# Nanobody swaps against a FAM136A-like protein

The starting design is a 116-residue nanobody (VHH) that sits with all three CDR loops against the helices of its target, a FAM136A-like protein (DUF842) from Brassicaceae. All structures and binding changes here are computed, and none has been checked by measurement.

Target: MQKAYFKCAYECFDRTRTHAEISRCAESCSVPITNAQNYFDNEMSVFQERLNRSLVVCQDKFEVAKQQKTRSEAVNDLEHCVNQTVDEAVKTLPNLVSRMKKALSITD

Starting design: QVQLQESGGGLVQPGGSLRLSCAASGDVVVIRSIGWYRQSPGKQRELVATIFLGRITHHVYSVKGRFTISRENAKNAWYLQMNSLKPEDTGVYYCHAKDLRGRESWGQGTQVTVSS

Numbering is sequential along each chain and follows no antibody scheme. In CDR1, V28 lies against target F62 and V75, V29 against Q59, and V30 against Q59 and V82, with a backbone hydrogen bond to Q59. In CDR2, L53 covers target L51, L55 and V86, while R55 meets target V86 and forms a salt bridge with D87. L100 in CDR3 rests on target L55 and V56, and framework R71 pairs with target E79. Each variant is made from, and compared with, the best design so far, called the parent.

1. In the presence of R32V, predicted binding is enhanced. The CDR1 arginine only grazes target N52, the valine has no steady contact, and binder V30 loses its packing against target Q59, so the contacts do not explain the gain. R32V is carried forward.

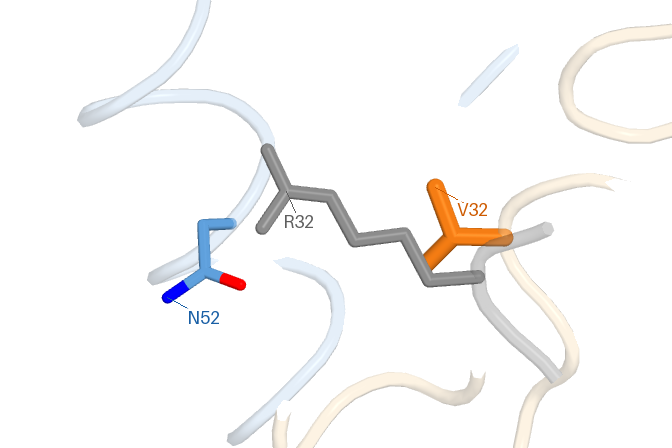
R32V beside target N52, with the old side chain in gray, the new one in orange and target residues in blue. The close-ups each come from a single predicted structure, whose polar contacts are dashed; the text goes by what most predictions agree on, which may be fewer bonds.

2. Variant L100F is modelled as a compromised binder. The CDR3 phenylalanine meets target L55, V56 and Q59 as leucine does, but the pose shifts, and binder V30 takes over from L53 against target L55. The ring may be too bulky here.

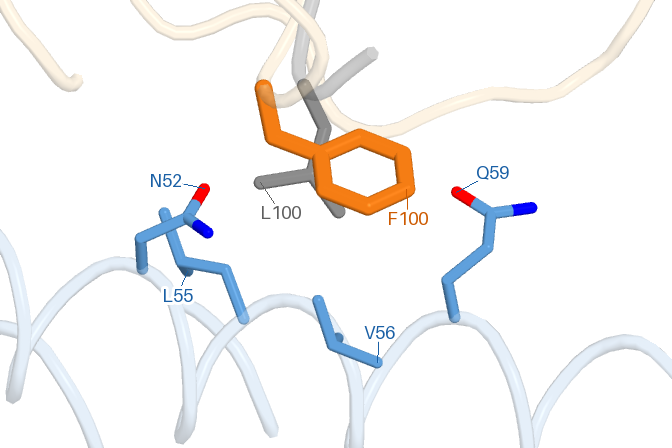
L100F with target N52, L55, V56 and Q59.

3. The V30I/G54L variant is predicted to engage the target less strongly than the parent. Binder I30 adds target L55, C58 and L78, and L54 reaches target L55 and V86 where glycine had no steady contact. However, the pose shifts, taking binder F52 off target L51 and binder L53 off L55 and V86. These losses may outweigh the added hydrophobic packing.

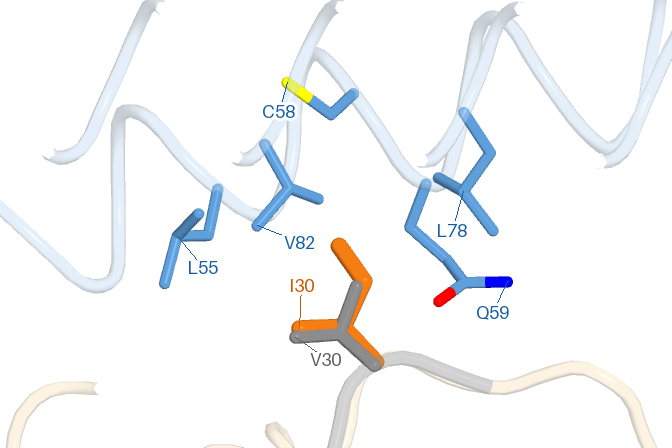
V30I with target L55, C58, Q59, L78 and V82.

4. V30I/G54L/R101Y leaves the binder's predicted hold tighter. Binder I30 again gains target L55 and L78, L54 only brushes target V82 and V86, and the pose shifts with the same CDR2 losses. In CDR3, Y101 lies against target Q59, where arginine merely skimmed Q59 and E63. Only R101Y separates this variant from variant 3, so it makes the difference in this background, perhaps by giving the glutamine a broad ring to rest on. All three swaps are kept.

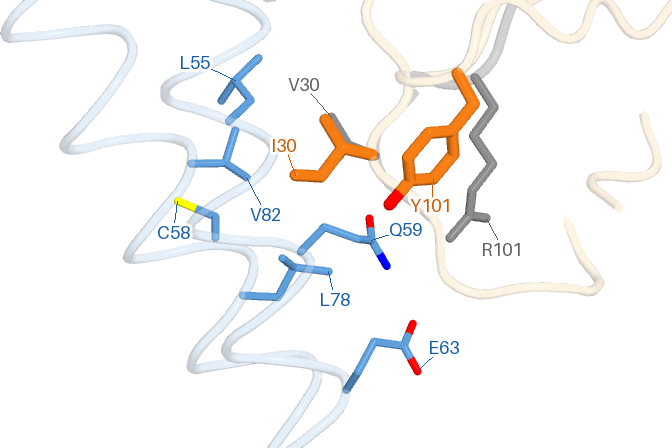
V30I and R101Y with target L55, Q59, E63, L78 and V82.

5. With I30A/F52S, predicted binding is greatly diminished. In the parent, I30 contacts target L55, Q59, L78 and V82, and F52 contacts target Q48. The variant cannot be placed reliably, so its contacts are unknown, but alanine probably leaves much of the isoleucine's space empty.

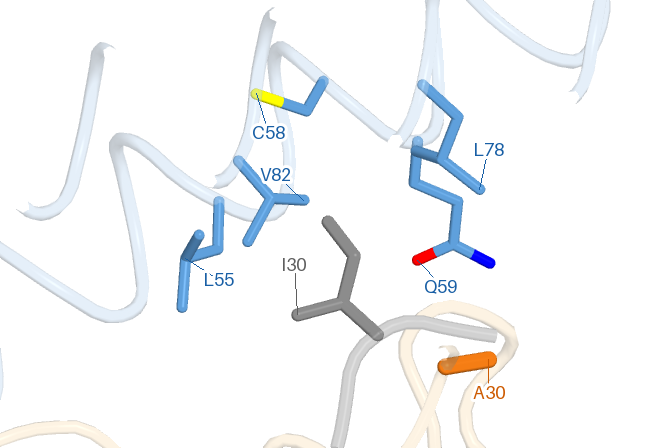
I30A with target L55, Q59, L78 and V82.

6. Variant V28W/V29L is computed to be a severely compromised binder. Binder W28 keeps the parent's backbone hydrogen bond to target Q59 and its contact with F62, and adds V75. Around target Q59, however, binder L29 makes only glancing contact and Y101 loses its packing. That loosening may be the cost, though neither swap is isolated.

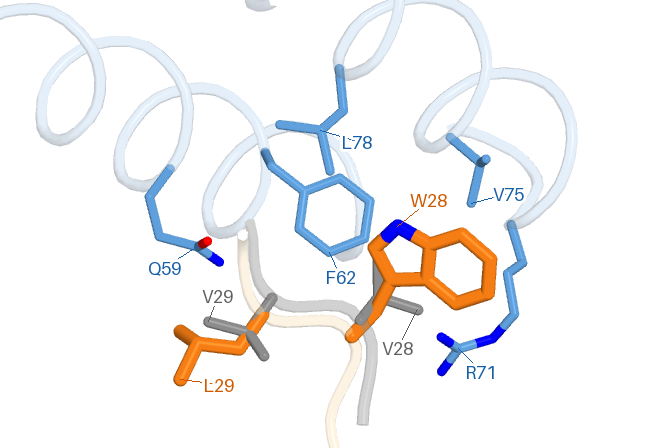
V28W and V29L with target Q59, F62 and V75.

7. The G26A/R55K/L100M variant is expected to engage the target far less strongly. In the parent, G26 grazes target R71, R55 meets target V86 and V90 and pairs with D87, and L100 covers target N52, L55, V56 and Q59. No dependable pose emerges to show which swap does the harm.

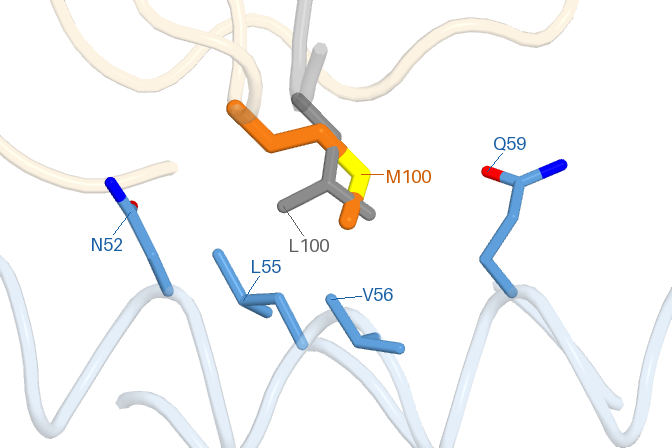
L100M with target N52, L55, V56 and Q59.

8. V32L/F52S tightens the modelled hold. Binder L32, like valine, only brushes target N52 and L55, and S52 gives up target Q48. Elsewhere, binder L53 settles onto target L55, V82 and V86, while binder R55 loses target V86 and the D87 salt bridge, and L100 loses target N52. Better burial of L53 plausibly outweighs those losses. Neither swap can be credited alone, and both are carried forward.

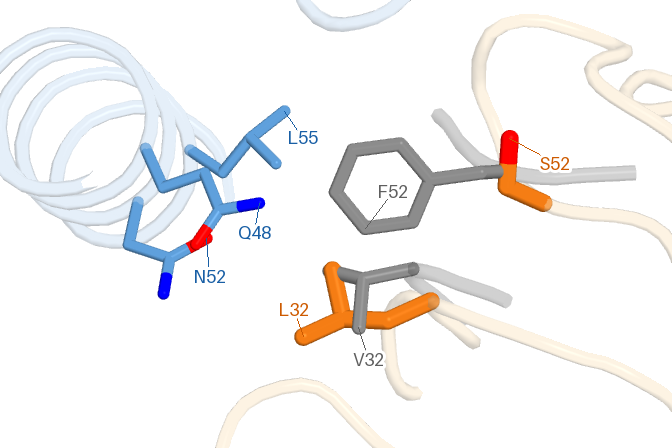
V32L and F52S with target Q48, N52 and L55.

9. In the presence of L32Y/L54G/Y101R, computed binding drops sharply, and the pose is uncertain. The swaps enlarge a lightly engaged CDR1 residue, remove the leucine that now rests on target F47, L51 and V86, and take the tyrosine away from target Q59. Lost packing is a likely cause.

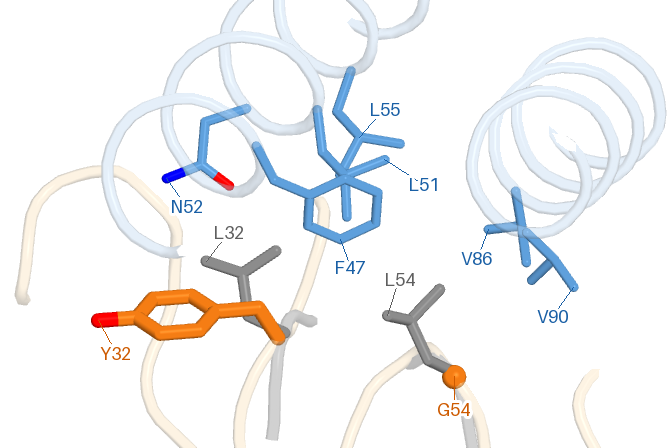
L54G and L32Y, laid onto the parent's pose, with target F47, L51, N52, L55 and V86.

10. Variant L100D is predicted to be a much poorer binder. The parent's leucine covers target L55, V56 and Q59, while the variant has no trustworthy placement. Aspartate is shorter and charged, and would probably pay heavily for shedding water against this largely nonpolar patch.

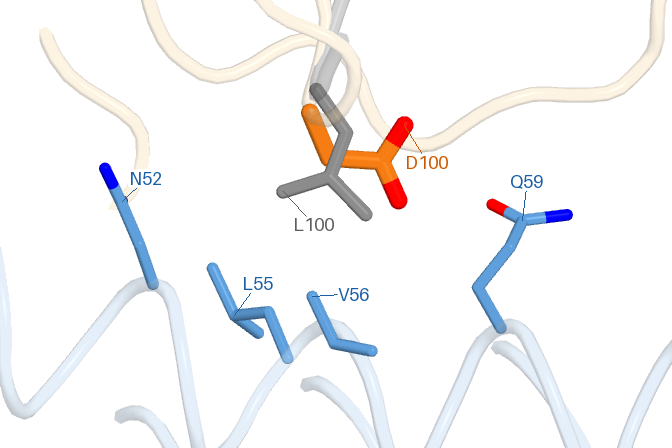
L100D with target N52, L55, V56 and Q59.

11. The I30L variant is modelled as engaging the target far less strongly. Binder I30 fits among target L55, Q59, L78 and V82, but leucine yields no reliable pose. The two side chains match in size and differ in branching, which suggests that shape matters here as well as hydrophobicity.

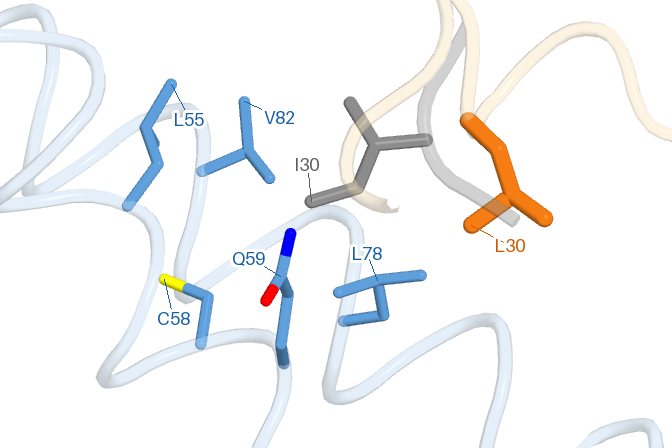
I30L with target L55, Q59, L78 and V82.

12. V29Y/L54Y leaves the predicted hold far looser. In the parent, V29 lies on target Q59, and L54 on target F47, L51 and V86. Either tyrosine could crowd its site, but the variant's placement is too uncertain to tell.

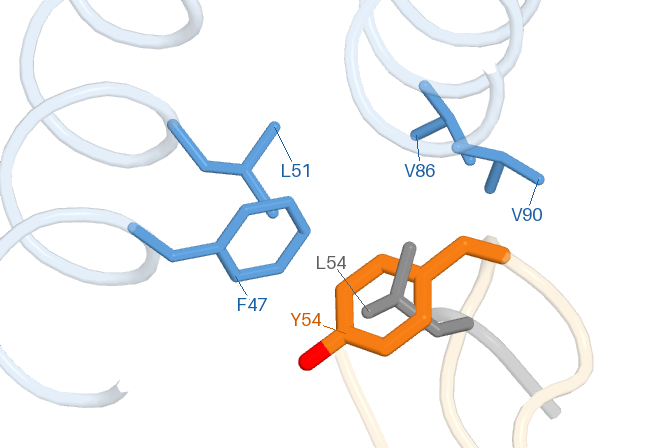
L54Y with target F47, L51, V86 and V90.

13. With L53H/Y101E, modelled binding is much diminished. Binder H53 keeps target L55 but trades V82 and V86 for L51, and E101 loses the tyrosine's contact with target Q59. Binder L54 also leaves target V86, and L100 leaves Q59. The more polar side chains appear to loosen both CDR2 and CDR3.

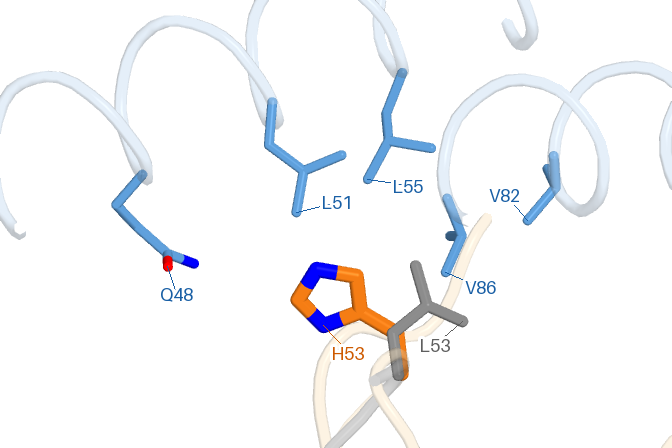
L53H with target L51, L55, V82 and V86.

14. Variant I30D/L54I/Y101L is predicted to be badly compromised, with no dependable pose. It alters the residues facing target L78 and V82, target F47 and L51, and target Q59, respectively. A charge in the hydrophobic site of binder I30 is a likely problem, though the other swaps may contribute.

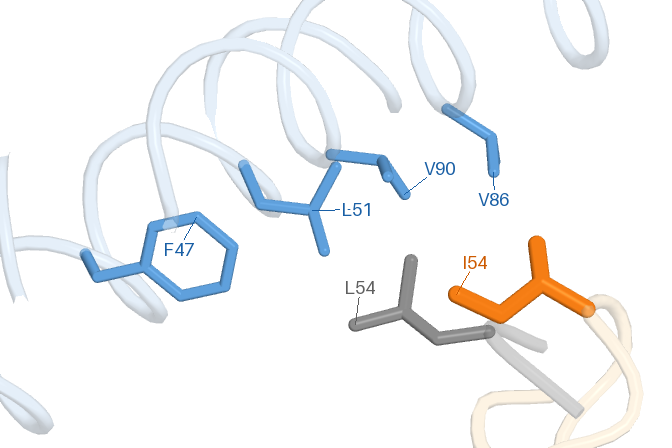
L54I, laid onto the parent's pose, with target F47, L51, V86 and V90.

15. The L100F variant of the current parent is computed to engage the target far less strongly. The ring keeps target L55 and V56 but loses Q59. That glutamine also loses its hydrogen bond to the binder's V28 backbone and its packing with V29 and I30. As in variant 2, extra bulk seems to disturb contacts beyond CDR3.

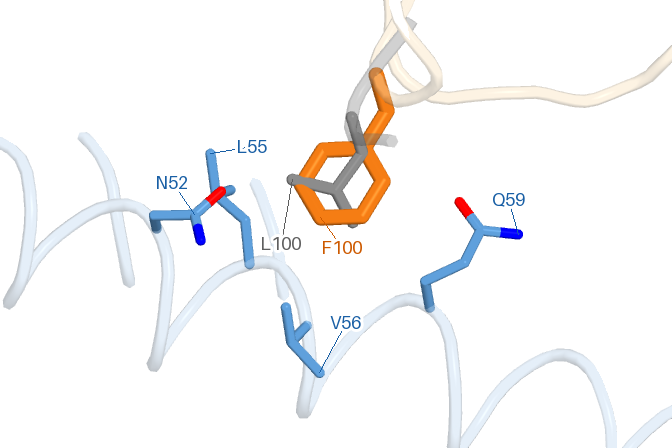
L100F with target N52, L55, V56 and Q59.

16. G26D leaves the expected hold looser. The CDR1 glycine only skims target R71, whereas D26 makes a backbone hydrogen bond to it. Binder V28 comes away from target V75, however, which may cost more than the bond returns.

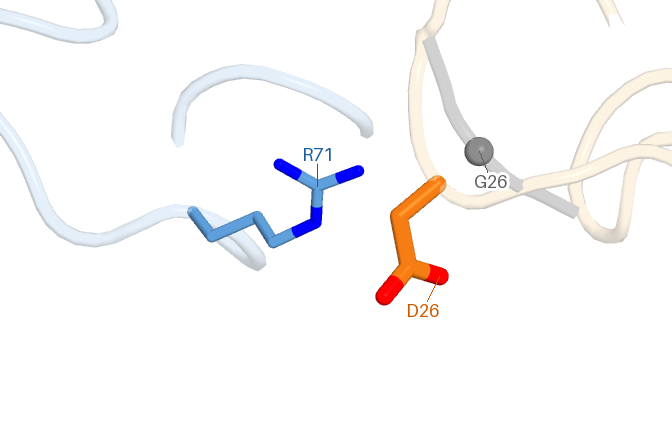
G26D with target R71.

17. In the presence of G26H, predicted binding appears essentially unaffected. Binder H26 also makes a backbone hydrogen bond to target R71, this time without V28 losing target V75. The bond itself seems to add little, and the parent stays.

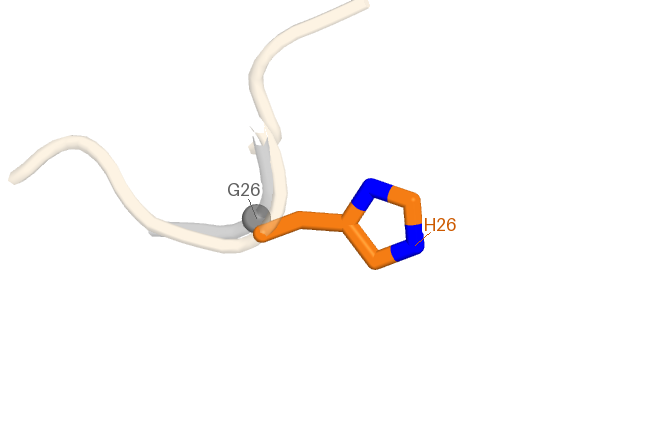
G26H, with no target residue close enough to be drawn.

18. Variant V29L/L53F is modelled as a much weaker binder. Binder F53 retains the leucine's partners, target L55, V82 and V86. Binder L29 only grazes target Q59 and E63, and I30 loses its packing on Q59. The resemblance to variant 6 casts suspicion on V29L without isolating it.

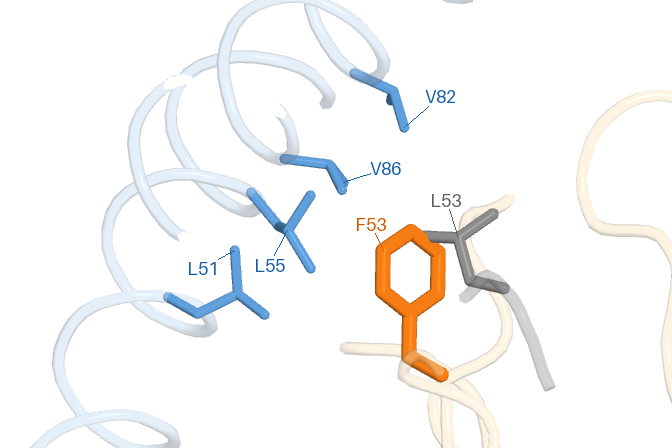
L53F with target L51, L55, V82 and V86.

19. The I30F/L100W variant is predicted to engage the target far less strongly, and it cannot be positioned with confidence. Binder I30 and L100 both bear on target L55 and Q59 in the parent, so larger aromatic side chains probably overcrowd that stretch of helix.

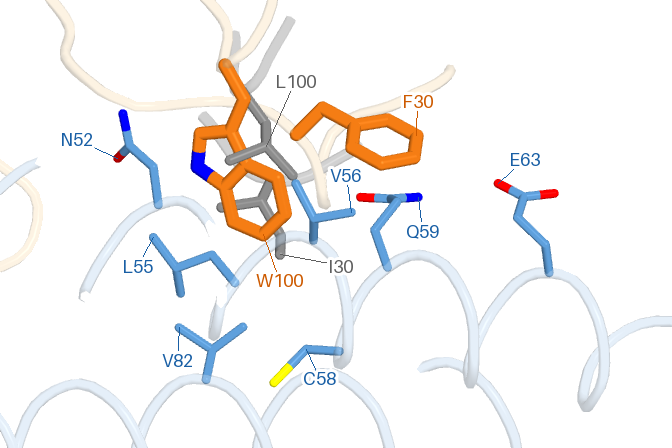
L100W and I30F, laid onto the parent's pose, with target L55, V56, Q59 and V82.

The best design is variant 8, which differs from the start by V30I/R32L/F52S/G54L/R101Y. It is predicted to bind far better than the starting design, and its modelled interface is moderately confident.

Final design: QVQLQESGGGLVQPGGSLRLSCAASGDVVIILSIGWYRQSPGKQRELVATISLLRITHHVYSVKGRFTISRENAKNAWYLQMNSLKPEDTGVYYCHAKDLYGRESWGQGTQVTVSS

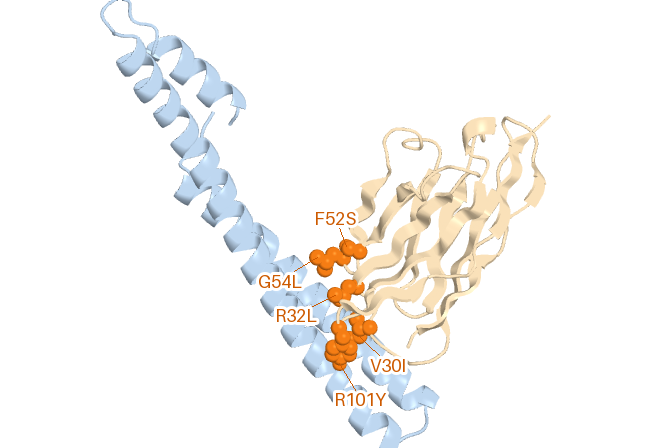
The final complex, with the target in pale blue, the binder in pale orange and side chains that differ from the start as orange spheres.

The predictions favor a binder that surrounds target Q59 and covers the neighboring hydrophobic surface with closely fitting aliphatic side chains. In CDR1, that means backbone hydrogen bonds from V28 and I30 to target Q59, valine at 29, and the isoleucine reaching target L55, L78 and V82. In CDR2, leucines at 53 and 54 together cover target F47, L51, L55, V82 and V86, in a design that also carries the jointly introduced L32 and S52. In CDR3, leucine at 100 suits target L55 and V56, and tyrosine at 101 suits target Q59.

The predictions disfavor aspartate or phenylalanine at binder position 100, leucine at 30 and aspartate at 26. Combined swaps also warn, less directly, against added bulk at 28 to 30 and against histidine at 53 or glutamate at 101. Peripheral polar contacts, such as those to target R71 and D87, appear less valuable than intact packing around target L55 and Q59.